# Design review: a nanobody against a T9SS type A sorting domain-containing protein

## The starting design and its footprint

The target was a T9SS type A sorting domain-containing protein from Verrucomicrobiota, or possibly one domain of it. The binder was a 122-residue nanobody, numbered here sequentially rather than by an antibody scheme.

Target sequence: MKHSLLKTLAILILAGSSIGTAAAEGPLPFEVKVGDQAATHKAGEPFAQIEKPVAADAGISIGNKAEMTIINVHKTAADGVTPDQSAQTAIIILQGTNAGKLDQTMDKQKLSPGKYLLSISSGENTATIKFEVK

Starting design: QVQLVESGGGVVQAGGSLRLSCAASGSDSNQIRMAWYRQAPGNVRRLVAAIYLYVDITNYEDSVRGRFTISRDNAENTVSLQMNSLKPEDTAIYYCNVRSWPVLASLVSDSWGQGTQVTVSS

Co-folded model of the target and the binder:
């Protein structure tokens, strides 16, 4: 409890004080769906999340009208928020569309089972959600 | 973090040209997009032009399309905005923006320059 609260406060202070990155931790500016589940924000959690694990080829849909959406899929430690520095990052590009699949990565990477962050840049808006691959 | 310095602003007659430049220093890994925004007095800051680093795509606000060109020099880590056929309506403070993936906490972050004034007289 204590370490989790301190970690959360440190993240918020860093994100909110210098660059305006706190927008990625706030309410979602658009709907995000993965595997037909909508991401929802639990009280006290830093990120919205997909509740149940999804398949590695699950669909993604973004409730934002933008010509360009770029998504970073970043594996985390077991806490679901600390990036795994082994850098299993995958990039998904949605050009002219608001829907795609988790297996449509630039490197053709298949996501391994585990916990991930989905970091989304879509037009003027950004969002980050957490999810799990089964 | 990334530090941004804009240059190239000034006063110019309508129909003239200016070239804005933005030097990015610090870590440039994980950059997604570089962009120019502008803010006229009494207005919100608005996107003018963007260039995406993972794909070869540029986007422009409708009012500048065909007159402004955004470009990037990867070797110098700079983004430039060539502004031709300038109009009094283009008068604003122009800001450089870099959007990147944060190294800690995996949040998308935006970095901003302090701005450079462009004034177009009629």
């Amino acid at each position: 409890m204590k370490h989790s609260l301190l970690k959360t406060l440190a993240i918020l202070i860093l994100a909110g004080s210098s660059i305006g990155t706190a927008a990625a931790e706030g309410p979602l500016p658009f709907e995000v769906k993965v595997g037909d589940q909508a991401a929802t924000h639990k009280a006290g959690e830093p990120f919205a999340q997909i509740e149940k694990p999804v398949a590695a080829d699950a669909g993604i849909s973004i409730g934002n009208k933008a010509e360009m959406t770029i998504i970073n899929v970043h594996k985390t430690a077991a806490d679901g928020v600390t990036p795994d520095q082994s850098a299993q990052t995958a990039i998904i590009i949605l050009q002219g569309t608001n829907a795609g699949k988790l297996d449509q990565t630039m490197d053709k990477q298949k996501l391994s089972p585990g916990k991930y962050l989905l970091s989304i840049s879509s037009g003027e808006n950004t969002a980050t959600i957490k999810f799990e691959v089964k | 973090q990334v530090q941004l310095v804009e240059s190239g602003g000034g006063v110019v007659q309508a129909g003239g040209s200016l070239r804005l430049s933005c030097a990015a220093s610090g870590s440039d890994s994980n950059q997604i997009r570089m962009a120019w925004y502008r803010q006229a007095p009494g207005n919100v800051r608005r996107l003018v032009a963007a260039i995406y680093l993972y794909v070869d795509i540029t986007n422009y606000e409708d009012s500048v399309r065909g007159r402004f060109t955004i470009s990037r020099d990867n070797a110098e880590n700079t983004v430039s905005l060539q502004m031709n056929s300038l109009k009094p309506e283009d008068t604003a403070i122009y800001y450089c923006n870099v959007r990147s993936w944060p190294v800690l906490a995996s949040l998308v972050s935006d970095s901003w320059g302090q701005g450079t004034q462009v004034t177009v007289s009629s």

All structures and changes in binding were computed predictions, and none was checked by experiment.

The nanobody sat across the target's strands. Its I32 in CDR1 and Y52, Y54, V55 and I57 in CDR2 covered a hydrophobic patch formed by target M68, I70, I91, I93 and M106. In CDR3, W101 lay against target I70, I71, N72, I91 and S119, while binder S106, L107 and V108 ran past target F47, L117, S119 and T126. At a more polar site, binder R99 hydrogen-bonded to target S121 and G123, and framework Y37 to target E124.

A script chose the substitutions, making each variant from the best design so far, the incumbent.

## CDR3 and the hydrophobic patch

The L107D substitution was predicted to reduce affinity for the target. The leucine had rested against target F47, whereas the aspartate variant could not be placed reliably. A charged carboxylate was probably a poor partner for that aromatic ring.

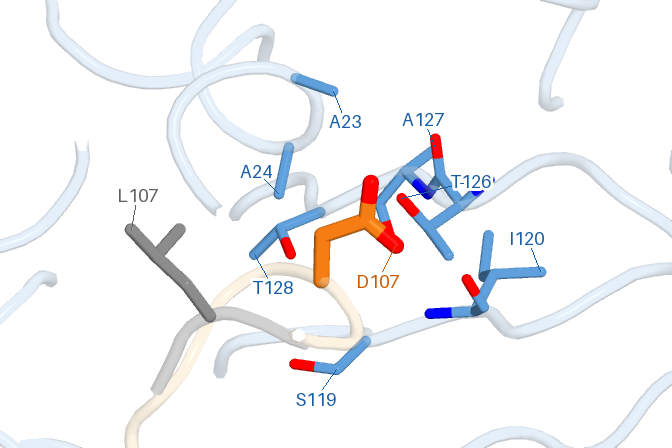
Binder L107D, laid onto the earlier design's pose near target S119, T126 and T128, with the old side chain gray, the new one orange and target residues blue. Dashes in these pictures mark polar contacts in a single prediction; only those that persist from model to model count as bonds in the text.

Adding I32Y + Y52W to the binder was expected to make binding weaker. Binder I32 had touched target I70, and binder Y52 had touched target M68 and I70. No dependable pose emerged. The larger rings may have crowded the patch, but neither substitution could be blamed individually.

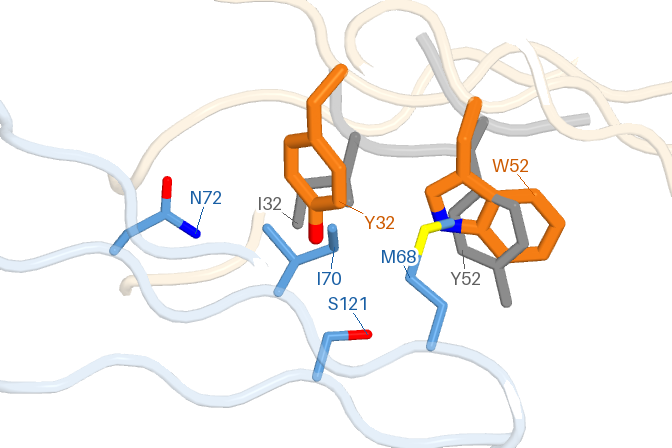
Binder I32Y + Y52W beside target M68, I70, N72 and S121.

In the predictions, A105I seemed to leave affinity where it was. The alanine had only grazed target F47, P83 and L117. Isoleucine reached target I13, but the pose shifted, and binder V55, W101 and S106 lost contact with target M68, I71 and L117, respectively. Gain and losses may have cancelled, and the substitution was not kept.

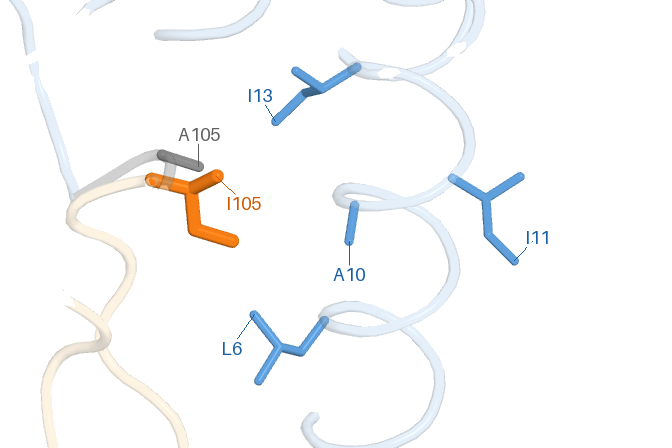
Binder A105I with target L6, A10, I11 and I13.

The V103S variant was modelled to bind about as strongly as the incumbent. The valine had merely brushed target P83, so there was probably little to lose, although the serine's placement was uncertain.

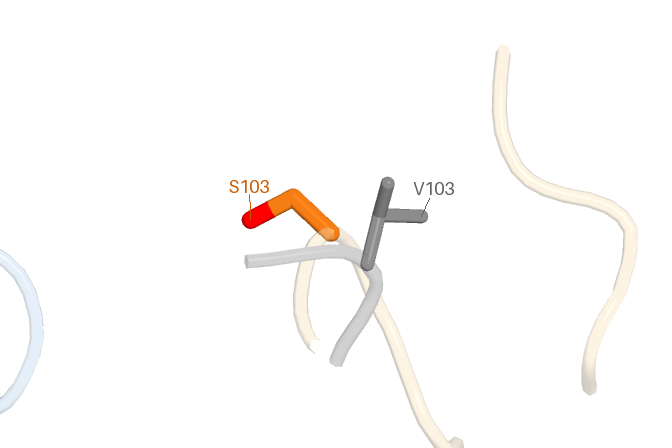
Binder V103S laid onto the earlier design's pose, with no target residue close enough to be drawn.

Judged against the incumbent, A105V conferred essentially no change in predicted binding. Without a trustworthy pose, it was unclear what replaced alanine's faint contacts with target F47, P83 and L117. As with isoleucine, extra hydrophobic bulk appeared to offer no net benefit.

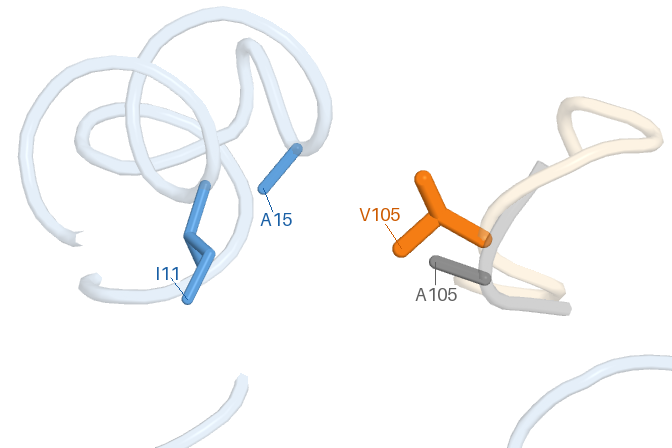
Binder A105V with target I11 and A15.

## The polar site and CDR2

The R99Q substitution reduced computed affinity for the target. Arginine had hydrogen-bonded to target S121 and the backbone of G123, and the variant had no well-defined pose. Glutamine can also donate hydrogen bonds, but it is shorter and uncharged, so reach or charge may have mattered.

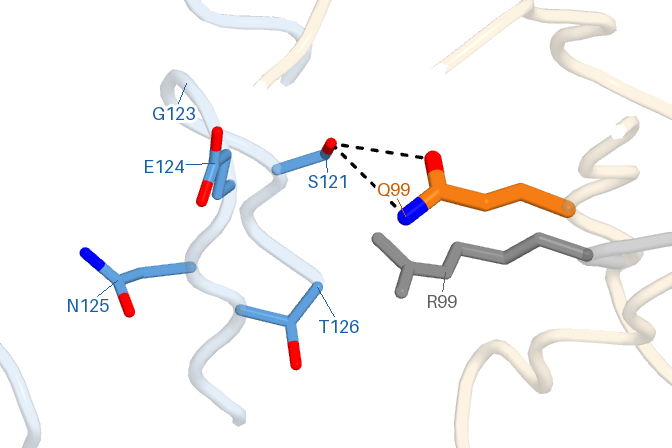
Binder R99Q near target S121, G123, E124 and T126.

Introducing Y52L was expected to weaken binding. The tyrosine had lain over target M68 and I70, while leucine's contacts could not be established. Since leucine is hydrophobic too, the ring's shape or size was plausibly what suited this spot.

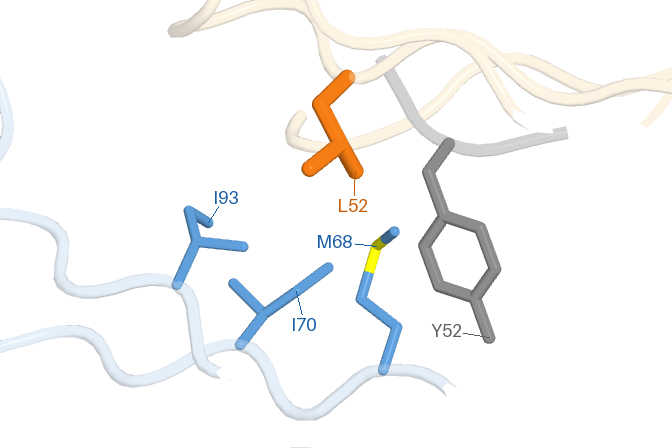
Binder Y52L beside target M68, I70 and I93.

It appeared that I57E left predicted affinity lower. The isoleucine had sat against target M68 and Q95, and the variant yielded no reliable complex. Bringing a charge up to the methionine probably carried a desolvation cost. The starting design remained the incumbent.

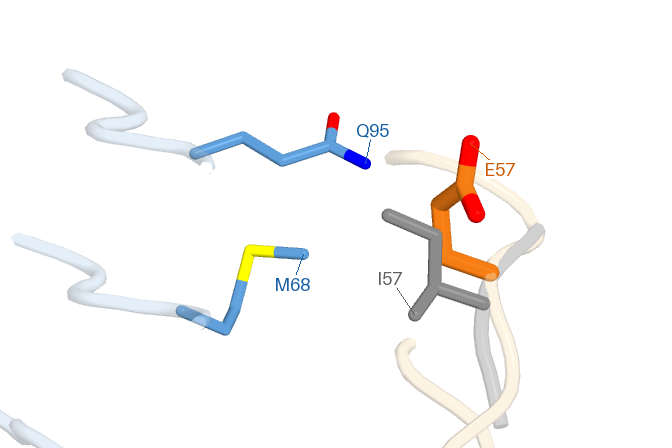
Binder I57E with target M68 and Q95.

## CDR1 and the target's strands

The I32F + S109E variant was predicted to bind more strongly than the incumbent, and replaced it. Phenylalanine kept the contact with target I70 and extended to S121, while binder position 109 had no consistent target contact before or after. The pose shifted, with binder R99 no longer resting on target T126, nor binder W101 on target S119. The ring's wider coverage offered a possible explanation, but neither substitution was tested alone, and both were carried forward.

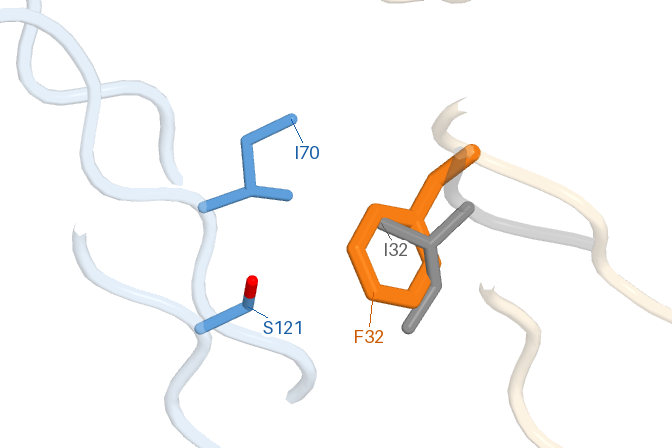
Binder I32F with target I70 and S121.

Against this new incumbent, V108N conferred greatly diminished binding in the prediction. Valine had fitted against target S119 and T126, and the asparagine variant could not be positioned with confidence. Although both neighbours carry hydroxyls, the site seemed to prefer a compact, nonpolar side chain, perhaps also because β-branching favors an extended backbone.

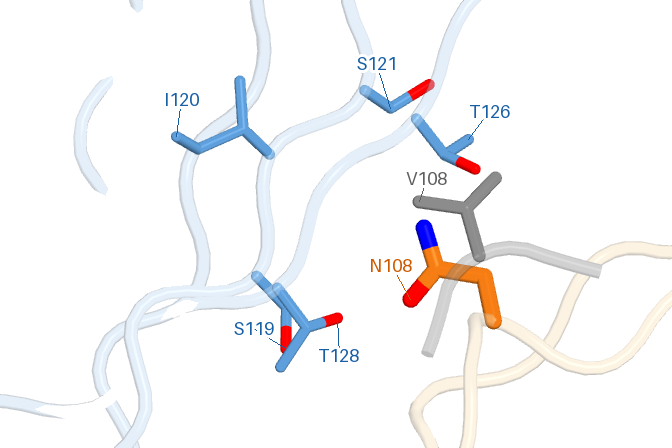
Binder V108N near target S119, I120, T126 and T128.

The R33P + R99P substitutions sharply reduced predicted affinity. In the incumbent, binder R33 formed a salt bridge with target E124, and binder R99 hydrogen-bonded to target S121 and the backbones of G123 and E124. No credible pose was obtained. Proline cannot supply those bonds and may also have distorted the backbone, though the share of each substitution was unknown.

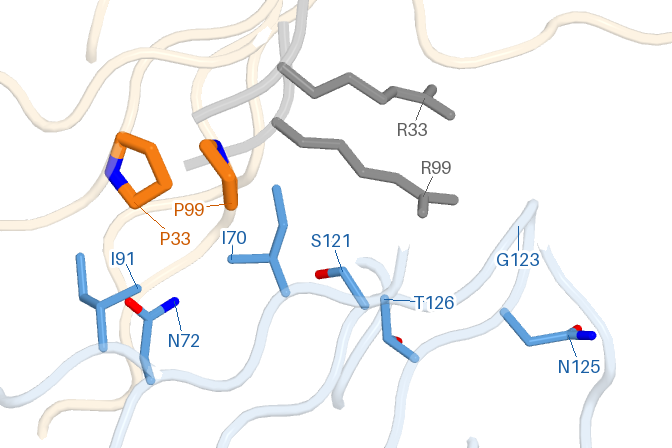
Binder R33P + R99P with target I70, N72, S121, G123 and T126.

Adding Y54L was expected to make binding little different. Despite a shift in pose, leucine met target I91 and M106 as tyrosine had. This suggested that nonpolar contact mattered more here than aromaticity or the hydroxyl. Tyrosine was retained.

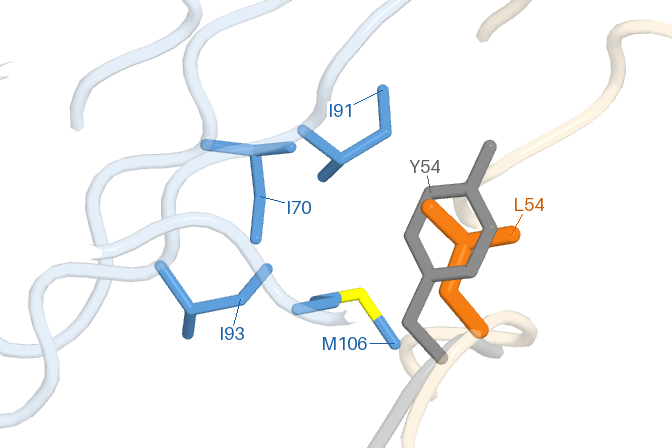
Binder Y54L beside target I70, I91, I93 and M106.

By computation, F32S seemed to leave affinity far lower. Phenylalanine had spanned target I70 and S121, and the serine variant's pose was unresolved. A small polar side chain probably left the isoleucine uncovered. This supported a role for binder F32, without showing whether S109E had contributed earlier.

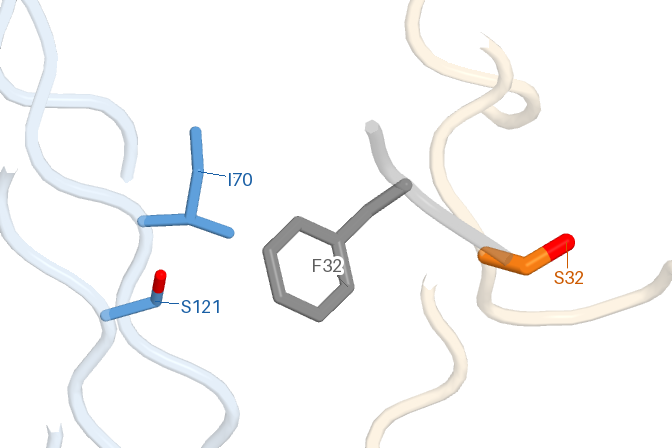
Binder F32S with target I70 and S121.

## CDR3 and the target loop around P83

The V103R variant was modelled to bind more strongly than the incumbent and was carried forward. Valine had by then only skimmed target Q85; in a shifted pose, arginine lightly touched target H74, P83 and Q85. Binder W101 also regained its contact with target S119. A long polar side chain may have suited this loop, but such light contacts did not fully explain the gain.

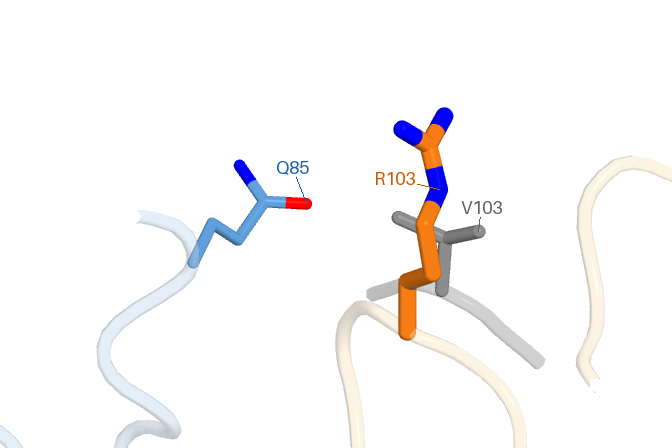
Binder V103R near target Q85.

Judged against that incumbent, A105T conferred greatly improved predicted binding and was also kept. Threonine itself only brushed target P83 and L117, giving up alanine's faint contact with target F47. As the pose shifted, however, binder R103 gained hydrogen bonds to the backbones of target Q85 and A87, and binder W101 traded its packing against target S119 for a hydrogen bond to that residue's backbone.

The benefit therefore looked indirect. The neutral result with similarly shaped valine hinted at a role for the hydroxyl, but valine and isoleucine had been tried before the binder carried F32, R103 and E109, so the comparison was not clean.

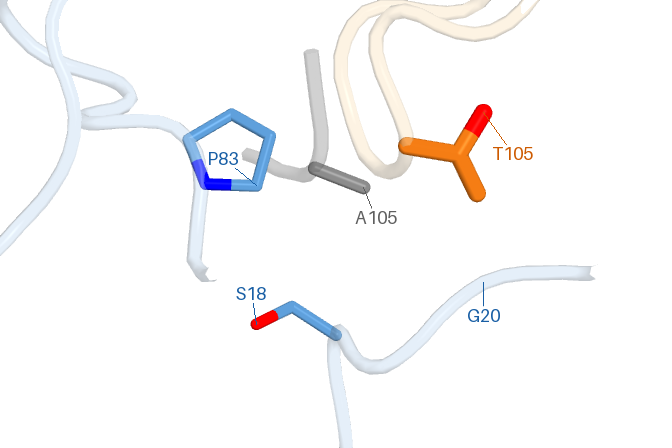
Binder A105T with target S18, G20 and P83.

## The surfaces around target I91 and T126

The Y54W + V108H substitutions greatly reduced computed affinity. Binder Y54 had contacted target I70, I91 and M106, while binder V108 lay against target T126 and hydrogen-bonded through its own backbone to target S119. The variant could not be placed reliably, and either larger side chain might have disturbed the fit.

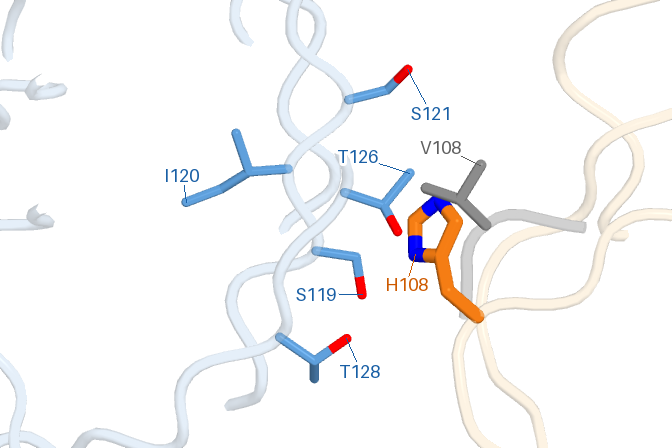
Binder V108H near target S119, S121, T126 and T128.

Adding Y54W alone was expected to make binding much weaker. Tryptophan still reached target I91 and M106 but lost I70, and binder W101 lost its hydrogen bond to the backbone of target S119. As leucine had been tolerated in an earlier incumbent, the indole was probably too bulky. Y54W thus sufficed for a large loss, leaving the separate effect of V108H unknown.

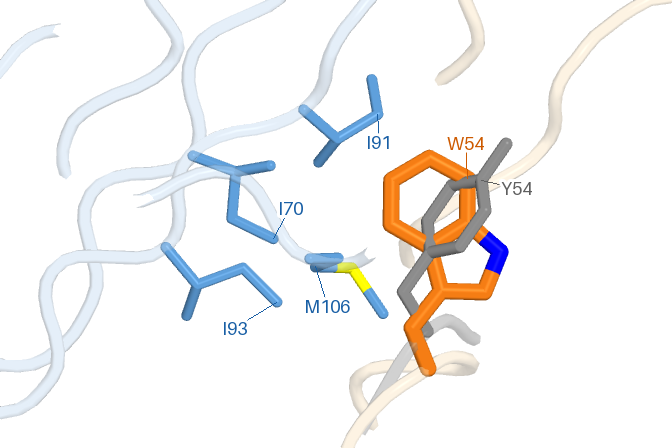
Binder Y54W beside target I70, I91, I93 and M106.

## The whole interface

The best design overall carried I32F + V103R + A105T + S109E. It was predicted to bind far better than the starting design, and its interface was modelled with confidence.

Final design: QVQLVESGGGVVQAGGSLRLSCAASGSDSNQFRMAWYRQAPGNVRRLVAAIYLYVDITNYEDSVRGRFTISRDNAENTVSLQMNSLKPEDTAIYYCNVRSWPRLTSLVEDSWGQGTQVTVSS

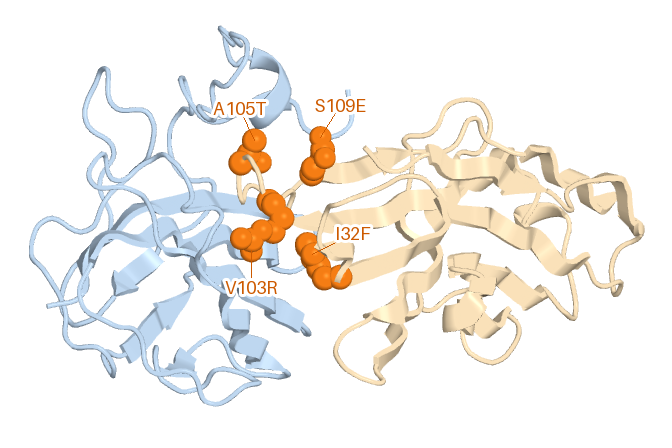
The final complex, with the target pale blue, the binder pale orange and the side chains of I32F + V103R + A105T + S109E as orange spheres.

Over the target's hydrophobic patch, the predictions favored close-fitting, largely nonpolar side chains: phenylalanine at binder position 32, tyrosine at 52, tyrosine or leucine at 54, and isoleucine at 57. Binder V55 and W101 also covered this surface but were never varied. At target S121 to E124, they favored arginine at binder position 99, supported in the model by binder R33 and Y37.

Further along CDR3, the predictions favored arginine at 103 with threonine at 105, a pairing in which the arginine bonded to the target's loop backbone. Binder S106, also unvaried, ended up hydrogen-bonded to target N72 and H74. Nonpolar L107 and V108 were preferred against target F47 and T126, respectively.

The changes to avoid, on these predictions, were negative charge at binder positions 57 and 107, small polar residues at 32 and 108, leucine at 52, tryptophan at 54, glutamine at 99, and prolines together at 33 and 99.